An arginine on an exposed strand of Nodulation protein S, the target, meets the binder in two ways: its backbone pairs with a binder strand, and a binder helix rests against it. The binder is a miniprotein of 79 residues. All structures and outcomes described here come from computation, and none has been measured by experiment.

Target sequence: MCKSLCRSVHGVSEANLTQVNNYHLLHRELAAEDPWRLDANAFEQERHSQMLRLSLSQGPITNALEVGCAAGAFTEKLAPYCKRLTVIDVVPRAIARTRQRMKESSHINWIVADVRQFSTQQLFDLIVVAEVLYYLEDVAAIRTAVHNLVSMLAPSGHMVFGSAIDANCRRWGHVAGAETVIAMLNETLIEVERLYCRGASVNEDCLLSRFQKSTT

Starting binder: GKKIIVRVITKRKEIPEEEMKKLQEFYDEFEEALEKLEEEEATSEEILEVAEKLKKKYEGDLPNFKIKISEIEYDDEEN

That arginine is target R198. In the binder's first strand, I4, V6, V8 and T10 form backbone hydrogen bonds with target R198, Y196, R194 and V192, respectively. The binder's first helix lies over this pairing, while binder K3, I5, I72 and Y74 meet the target helix carrying A42, F43, E46 and Q50. Each round makes replacements in the best binder so far, the incumbent.

## Round 1: I72Y

Binder I72, in the second strand, rests against target E46. Under the I72Y variant, interaction with the target is predicted to be essentially unaffected. The tyrosine adds contacts with target F43 and the R198 backbone, but binder K3 leaves F43 and binder Y74 leaves target A42, so gains and losses may cancel. The start remains the incumbent.

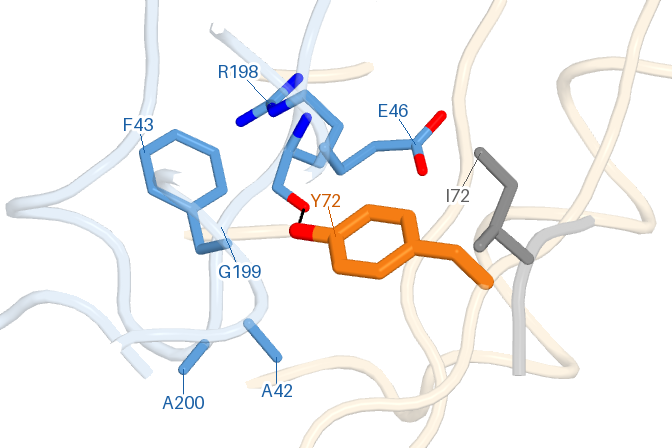
I72Y near target F43, E46 and R198, with the old side chain gray, the new one orange and target residues blue. Each close-up shows one of several predicted models, with close polar atoms joined by dashes; the description keeps to bonds found in a majority of the models.

## Round 2: L34M and E38R

In the binder's first helix, L34 touches target R198, and E38 touches target V202 while sitting near the like charge of D205. Following L34M and E38R, the target is predicted to be bound far better than by the incumbent, and both replacements are carried forward.

M34 lies against target Y196 and makes a backbone hydrogen bond to R198. R38 forms a salt bridge with target D205 and hydrogen bonds to the backbone of G199, A200 and S201. Turning repulsion into attraction while engaging this loop plausibly outweighs the nearby positive charge of R198, although the two replacements cannot be credited separately.

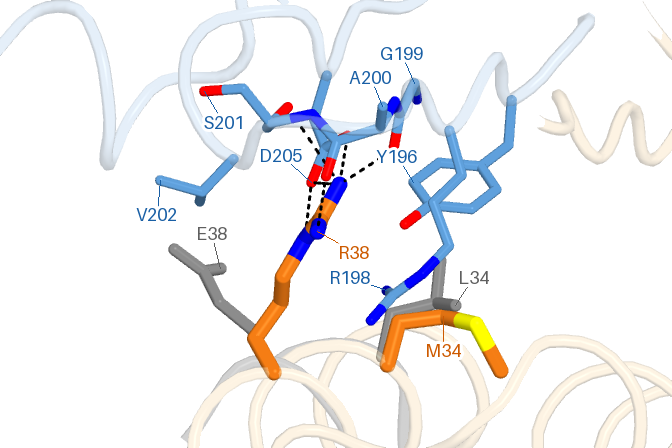
L34M and E38R beside target Y196, R198 through V202, and D205.

## Round 3: R7Y and K13L

Binder R7 touches target L195 and pairs with E193, close to the positive R53. Binder K13, in a loop, touches target I190 and hydrogen-bonds to Q212. The variant carrying R7Y and K13L is expected to associate about as readily as the incumbent, which stays. Y7 keeps L195 and hydrogen-bonds to target Q50, while L13 keeps only I190. The new bond and relief from repulsion may offset the lost polar contacts.

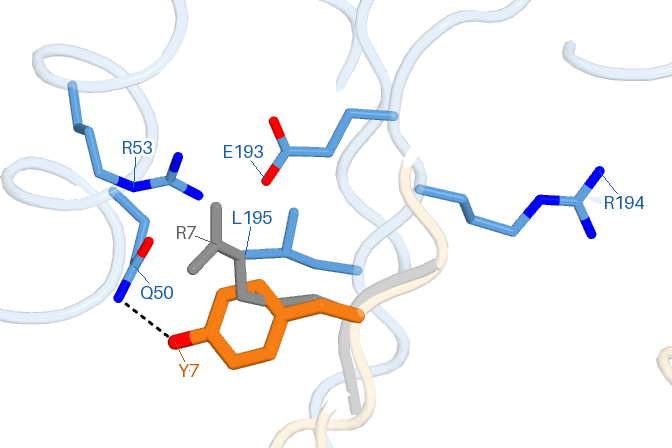
R7Y among target Q50, R53, E193 and L195.

## Round 4: T10R

Binder T10 pairs with and touches target V192, and hydrogen-bonds to the E191 backbone. Once T10R is made, the modelled interaction is strengthened, and this variant becomes the incumbent. R10 keeps the V192 contacts, gives up the E191 bond and reaches target I190. It forms no salt bridge, so any benefit may come from nonpolar packing by its stem, though the contacts do not settle this.

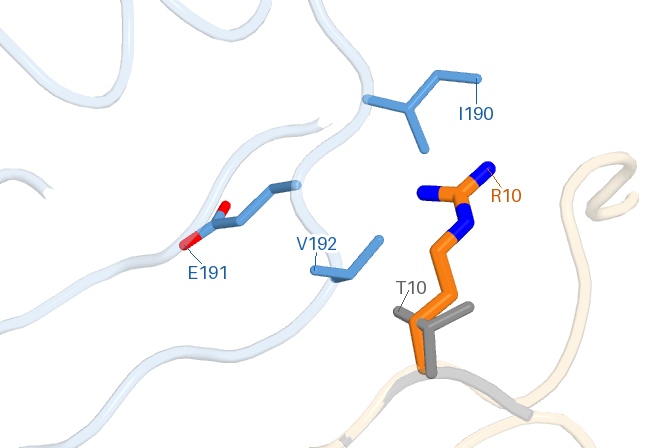
T10R alongside target I190, E191 and V192.

## Round 5: I9E

Binder I9, in the first strand, leans on target E193. Under the I9E variant, the computed interaction is about the same, and the incumbent stays. E9 brings a like charge close to E193, but binder R7 now lies against that glutamate and may soften the repulsion.

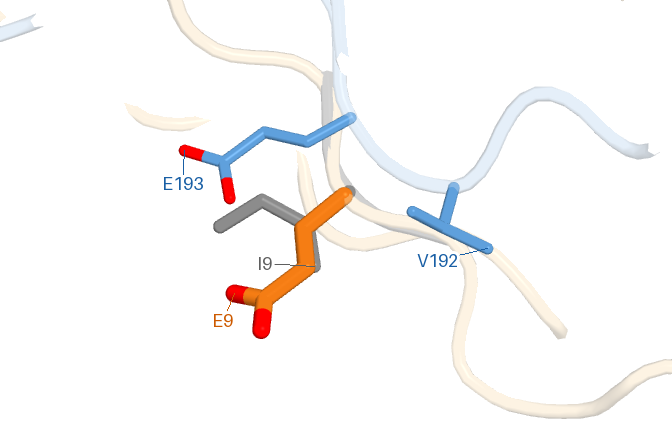
I9E next to target V192 and E193.

## Round 6: R10M and R38H

Binder R10 covers target I190 and V192, while binder R38 holds the target's G199 to S201 loop and D205. Following R10M and R38H, the target is expected to be bound about as well as by the incumbent, so neither is kept. M10 reproduces the arginine's contacts, suggesting that charge is dispensable there. H38 hydrogen-bonds to target R198, D205 and the V202 backbone, apparently supplying an alternative polar network.

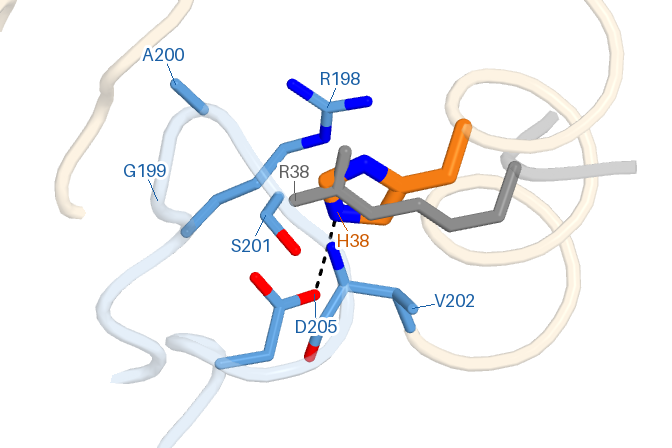
R38H with target R198 through V202 and D205.

## Round 7: M34F and R38W

Binder M34 contacts target Y196 and R198, and binder R38 bonds to the target loop and D205. The variant with M34F and R38W is predicted to associate less readily than the incumbent and is set aside. F34 finds no stable partner. W38 touches target N168, R171, R198 and V202, but a hydrogen bond to the V202 backbone is all that replaces the polar network. Binder I4 also loses its pairing with R198, suggesting that the two rings together fit poorly.

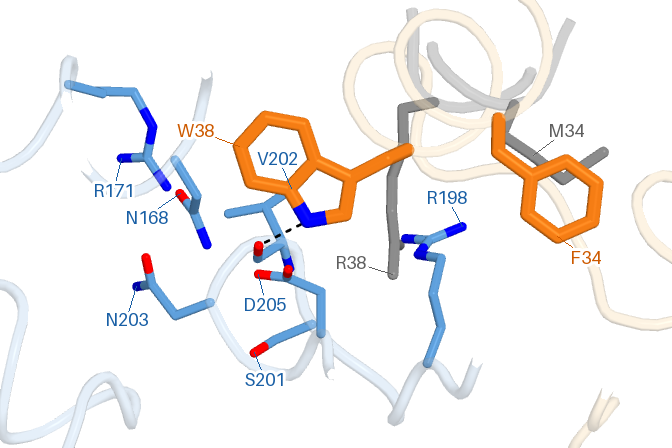
M34F and R38W near target N168, R171, R198, V202 and D205.

## Round 8: R10F and I72R

Binder R10 lies over target I190 and V192, and binder I72 touches target E46. Once R10F and I72R are made, the predicted interaction is severely undermined, and the incumbent stands. F10 exchanges I190 for target E191, R72 gains a salt bridge to E46, and binder I5 and V6 lose their packing against target L195 and Y196. A less snug central strand may contribute, but neither replacement can be blamed alone.

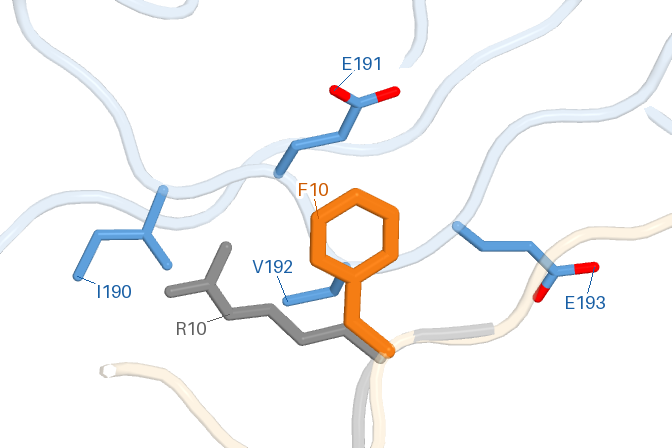
R10F beside target I190 through E193.

## Round 9: V6L and M34E

Binder V6 and M34 both touch target Y196, and M34 also bonds to target R198. Under the variant with V6L and M34E, the modelled interaction is largely unaffected, and neither is adopted. L6 preserves the valine's packing and backbone pairing. E34 leaves Y196 but forms a salt bridge with R198, which may compensate.

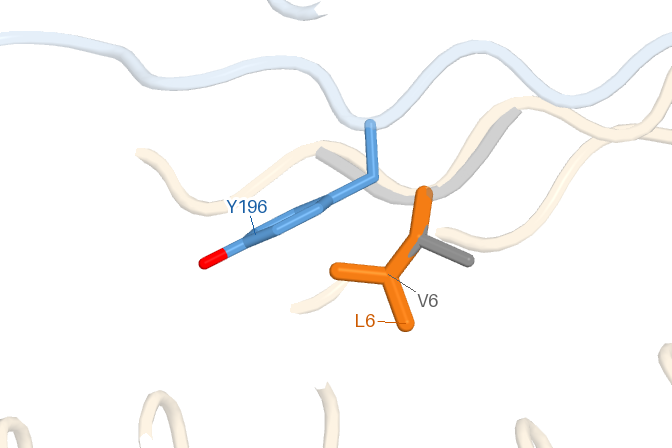
V6L against target Y196.

## Round 10: V8Q and M34V

Binder V8 pairs with the backbone of target R194, while binder M34 spans target Y196 and R198. Following V8Q and M34V, the target is predicted to be bound far worse than by the incumbent, so both are dropped. Q8 keeps the pairing and lies against R194, but V34 makes no lasting contact and the binder shifts on the target. Valine may be too short here, and its branched side chain generally suits helices poorly, though the glutamine could also contribute.

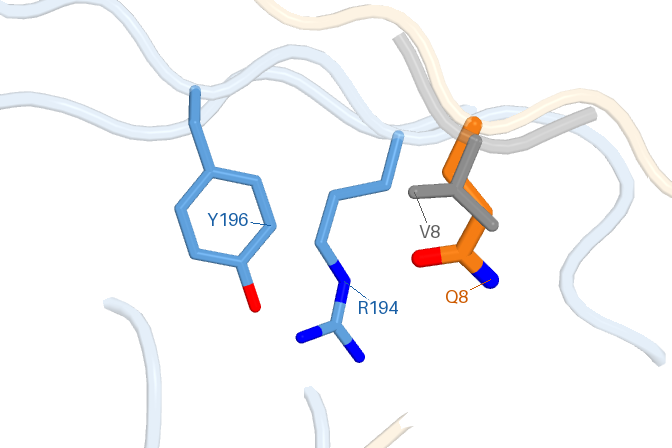
V8Q near target R194 and Y196.

## Round 11: K3M and I47V

Binder K3 touches target F43 and G199 and forms a salt bridge with E204. Binder I47, in the second helix, touches target R198. The variant with K3M and I47V is expected to associate slightly more readily than the incumbent and takes its place. M3 settles against target F43, E46 and C197, while V47 keeps R198. Nonpolar packing may just repay the lost salt bridge, but the replacements are not tested separately.

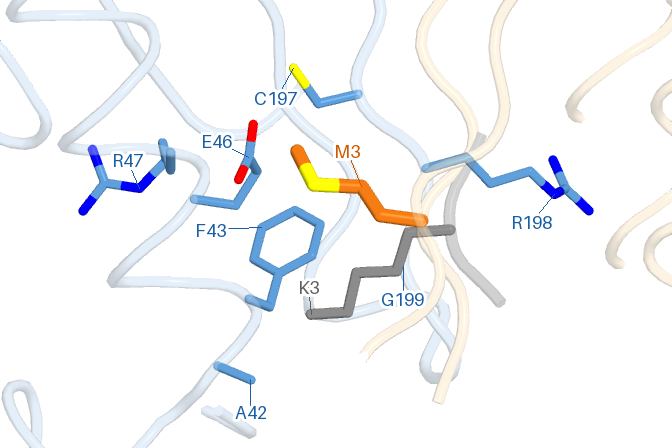
K3M among target F43, E46, C197 and G199.

## Round 12: V8H

Binder V8 meets target R194 only through the backbone. Once V8H is made, the computed interaction is preserved at about the incumbent's level, and valine is retained. H8 keeps the pairing and rests against R194, as glutamine does in round 10. This tolerance hints that M34V matters in that round, although histidine is an imperfect stand-in for glutamine.

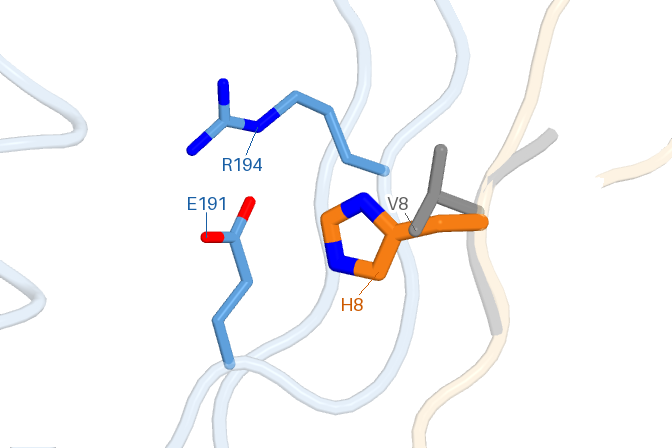
V8H with target E191 and R194.

## Round 13: R38P and I72V

Binder R38 engages the target loop and D205, and binder I72 rests on target E46. Under the variant with R38P and I72V, interaction is predicted to be disfavoured, leaving the incumbent in place. V72 still touches E46, but P38 has no persistent target contact, and binder M34 loses its bond to target R198. Proline cannot donate hydrogen bonds and tends to disturb helices, making it the likelier cause. New bonds from binder E39 to target R171 and V202 apparently fail to compensate.

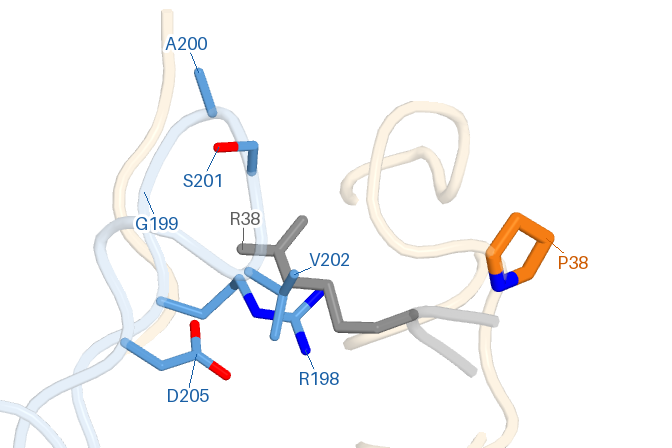
R38P beside target R198 through V202 and D205.

## Round 14: I72K

Binder I72 offers a nonpolar side chain to the acidic target E46. Following I72K, the target is expected to be bound about as well as by the incumbent, which is retained. K72 keeps the packing and adds a salt bridge to E46. Such a pair may gain little because both charges must give up favourable contact with water.

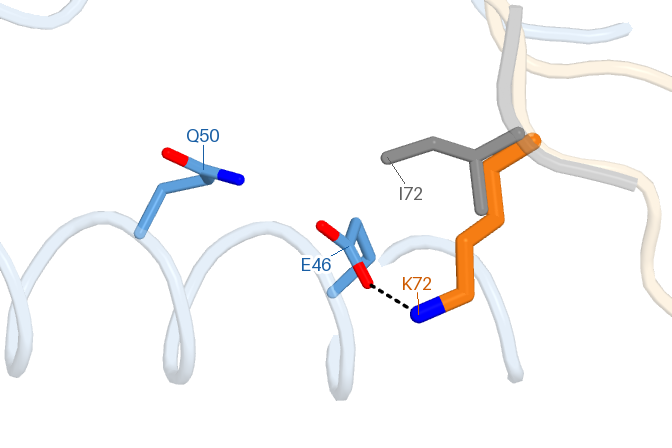
I72K near target E46 and Q50.

## Round 15: R7Y and Y74V

Binder R7 sits among target R53, E193 and L195, and binder Y74, in a loop, touches target A42. The variant with R7Y and Y74V is predicted to associate about as readily as the incumbent and is not carried forward. Y7 again trades both attraction and repulsion for a hydrogen bond to target Q50. V74 still reaches A42, suggesting that this contact needs no ring.

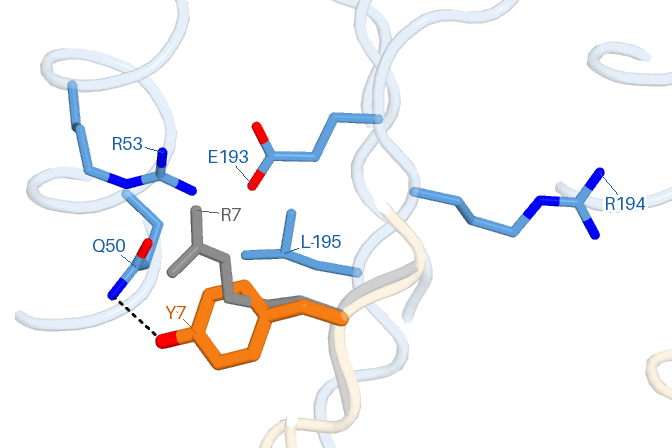
R7Y with target Q50, R53, E193 and L195.

## Round 16: F30L and E31I

In the binder's first helix, F30 touches target Y196, and E31 forms a salt bridge with target R194 near the acidic E179. Once F30L and E31I are made, the modelled interaction is roughly preserved, and the incumbent stays. Both new side chains lie against Y196. Losing an attraction together with a repulsion probably leaves little net change.

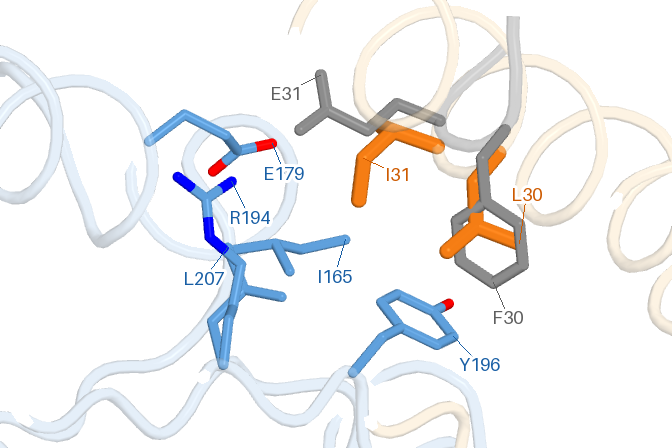
F30L and E31I around target E179, R194 and Y196.

## Round 17: I4T and R10V

Binder I4 pairs with target R198, and binder R10 contacts target I190 and V192. Under the variant with I4T and R10V, the predicted interaction is about the same, so neither is kept. Both backbone pairings survive, and V10 touches V192 but no longer I190. Reaching I190 therefore seems optional and cannot fully explain round 4.

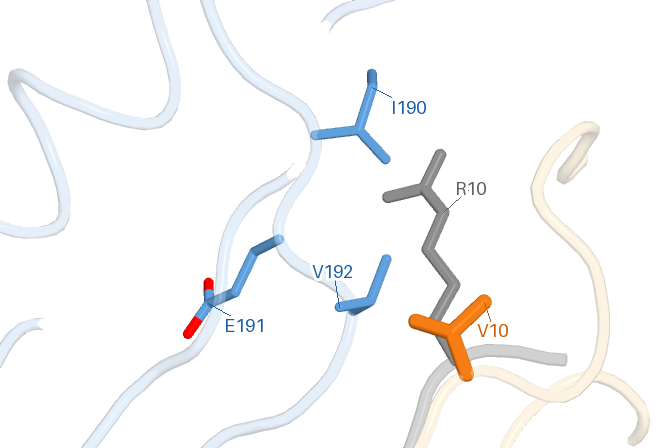
R10V alongside target I190, E191 and V192.

## What the predictions favour

The best design carries K3M, T10R, L34M, E38R and I47V. It is predicted to bind far better than the start, and its interface is modelled with confidence.

Final binder: GKMIIVRVIRKRKEIPEEEMKKLQEFYDEFEEAMEKLREEEATSEEVLEVAEKLKKKYEGDLPNFKIKISEIEYDDEEN

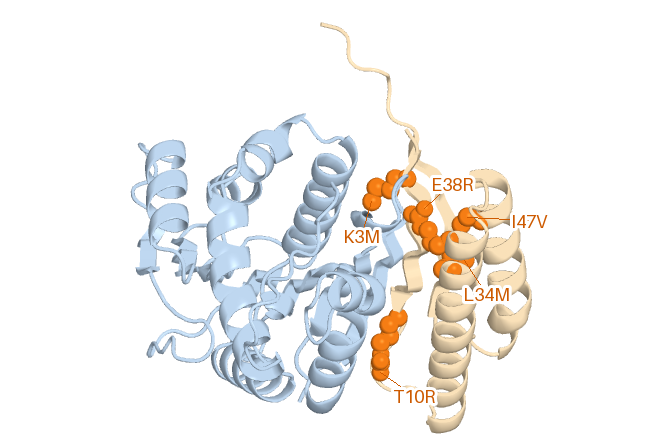
The whole final complex, with the target pale blue, the binder pale orange and the side chains that differ from the start as orange spheres.

The predictions favour a binder strand paired through positions 4, 6, 8 and 10 with the target strand from V192 to R198. Above it, they favour a hydrogen-bonding side chain at binder position 38 that reaches target D205 and the nearby backbone, together with a long, flexible one at 34 that reaches target Y196 or R198. Arginine and methionine jointly give the largest gain, while histidine at 38 and glutamate at 34 are each tolerated within double replacements.

Elsewhere on the binder, arginine is preferred to threonine at 10, with methionine and valine comparable in the pairs tested. Methionine at 3, against target F43 and C197, accompanies a slight gain. Positions 7, 9, 30, 31 and 74 accept the alternatives tried, and a salt bridge from 72 brings no evident benefit.

The combinations to avoid, according to the predictions, are phenylalanine at 34 with tryptophan at 38, proline at 38 with valine at 72, and especially phenylalanine at 10 with arginine at 72 or glutamine at 8 with valine at 34. Each gives up contacts along the paired strand, and most also detach position 34 or 38 from the target.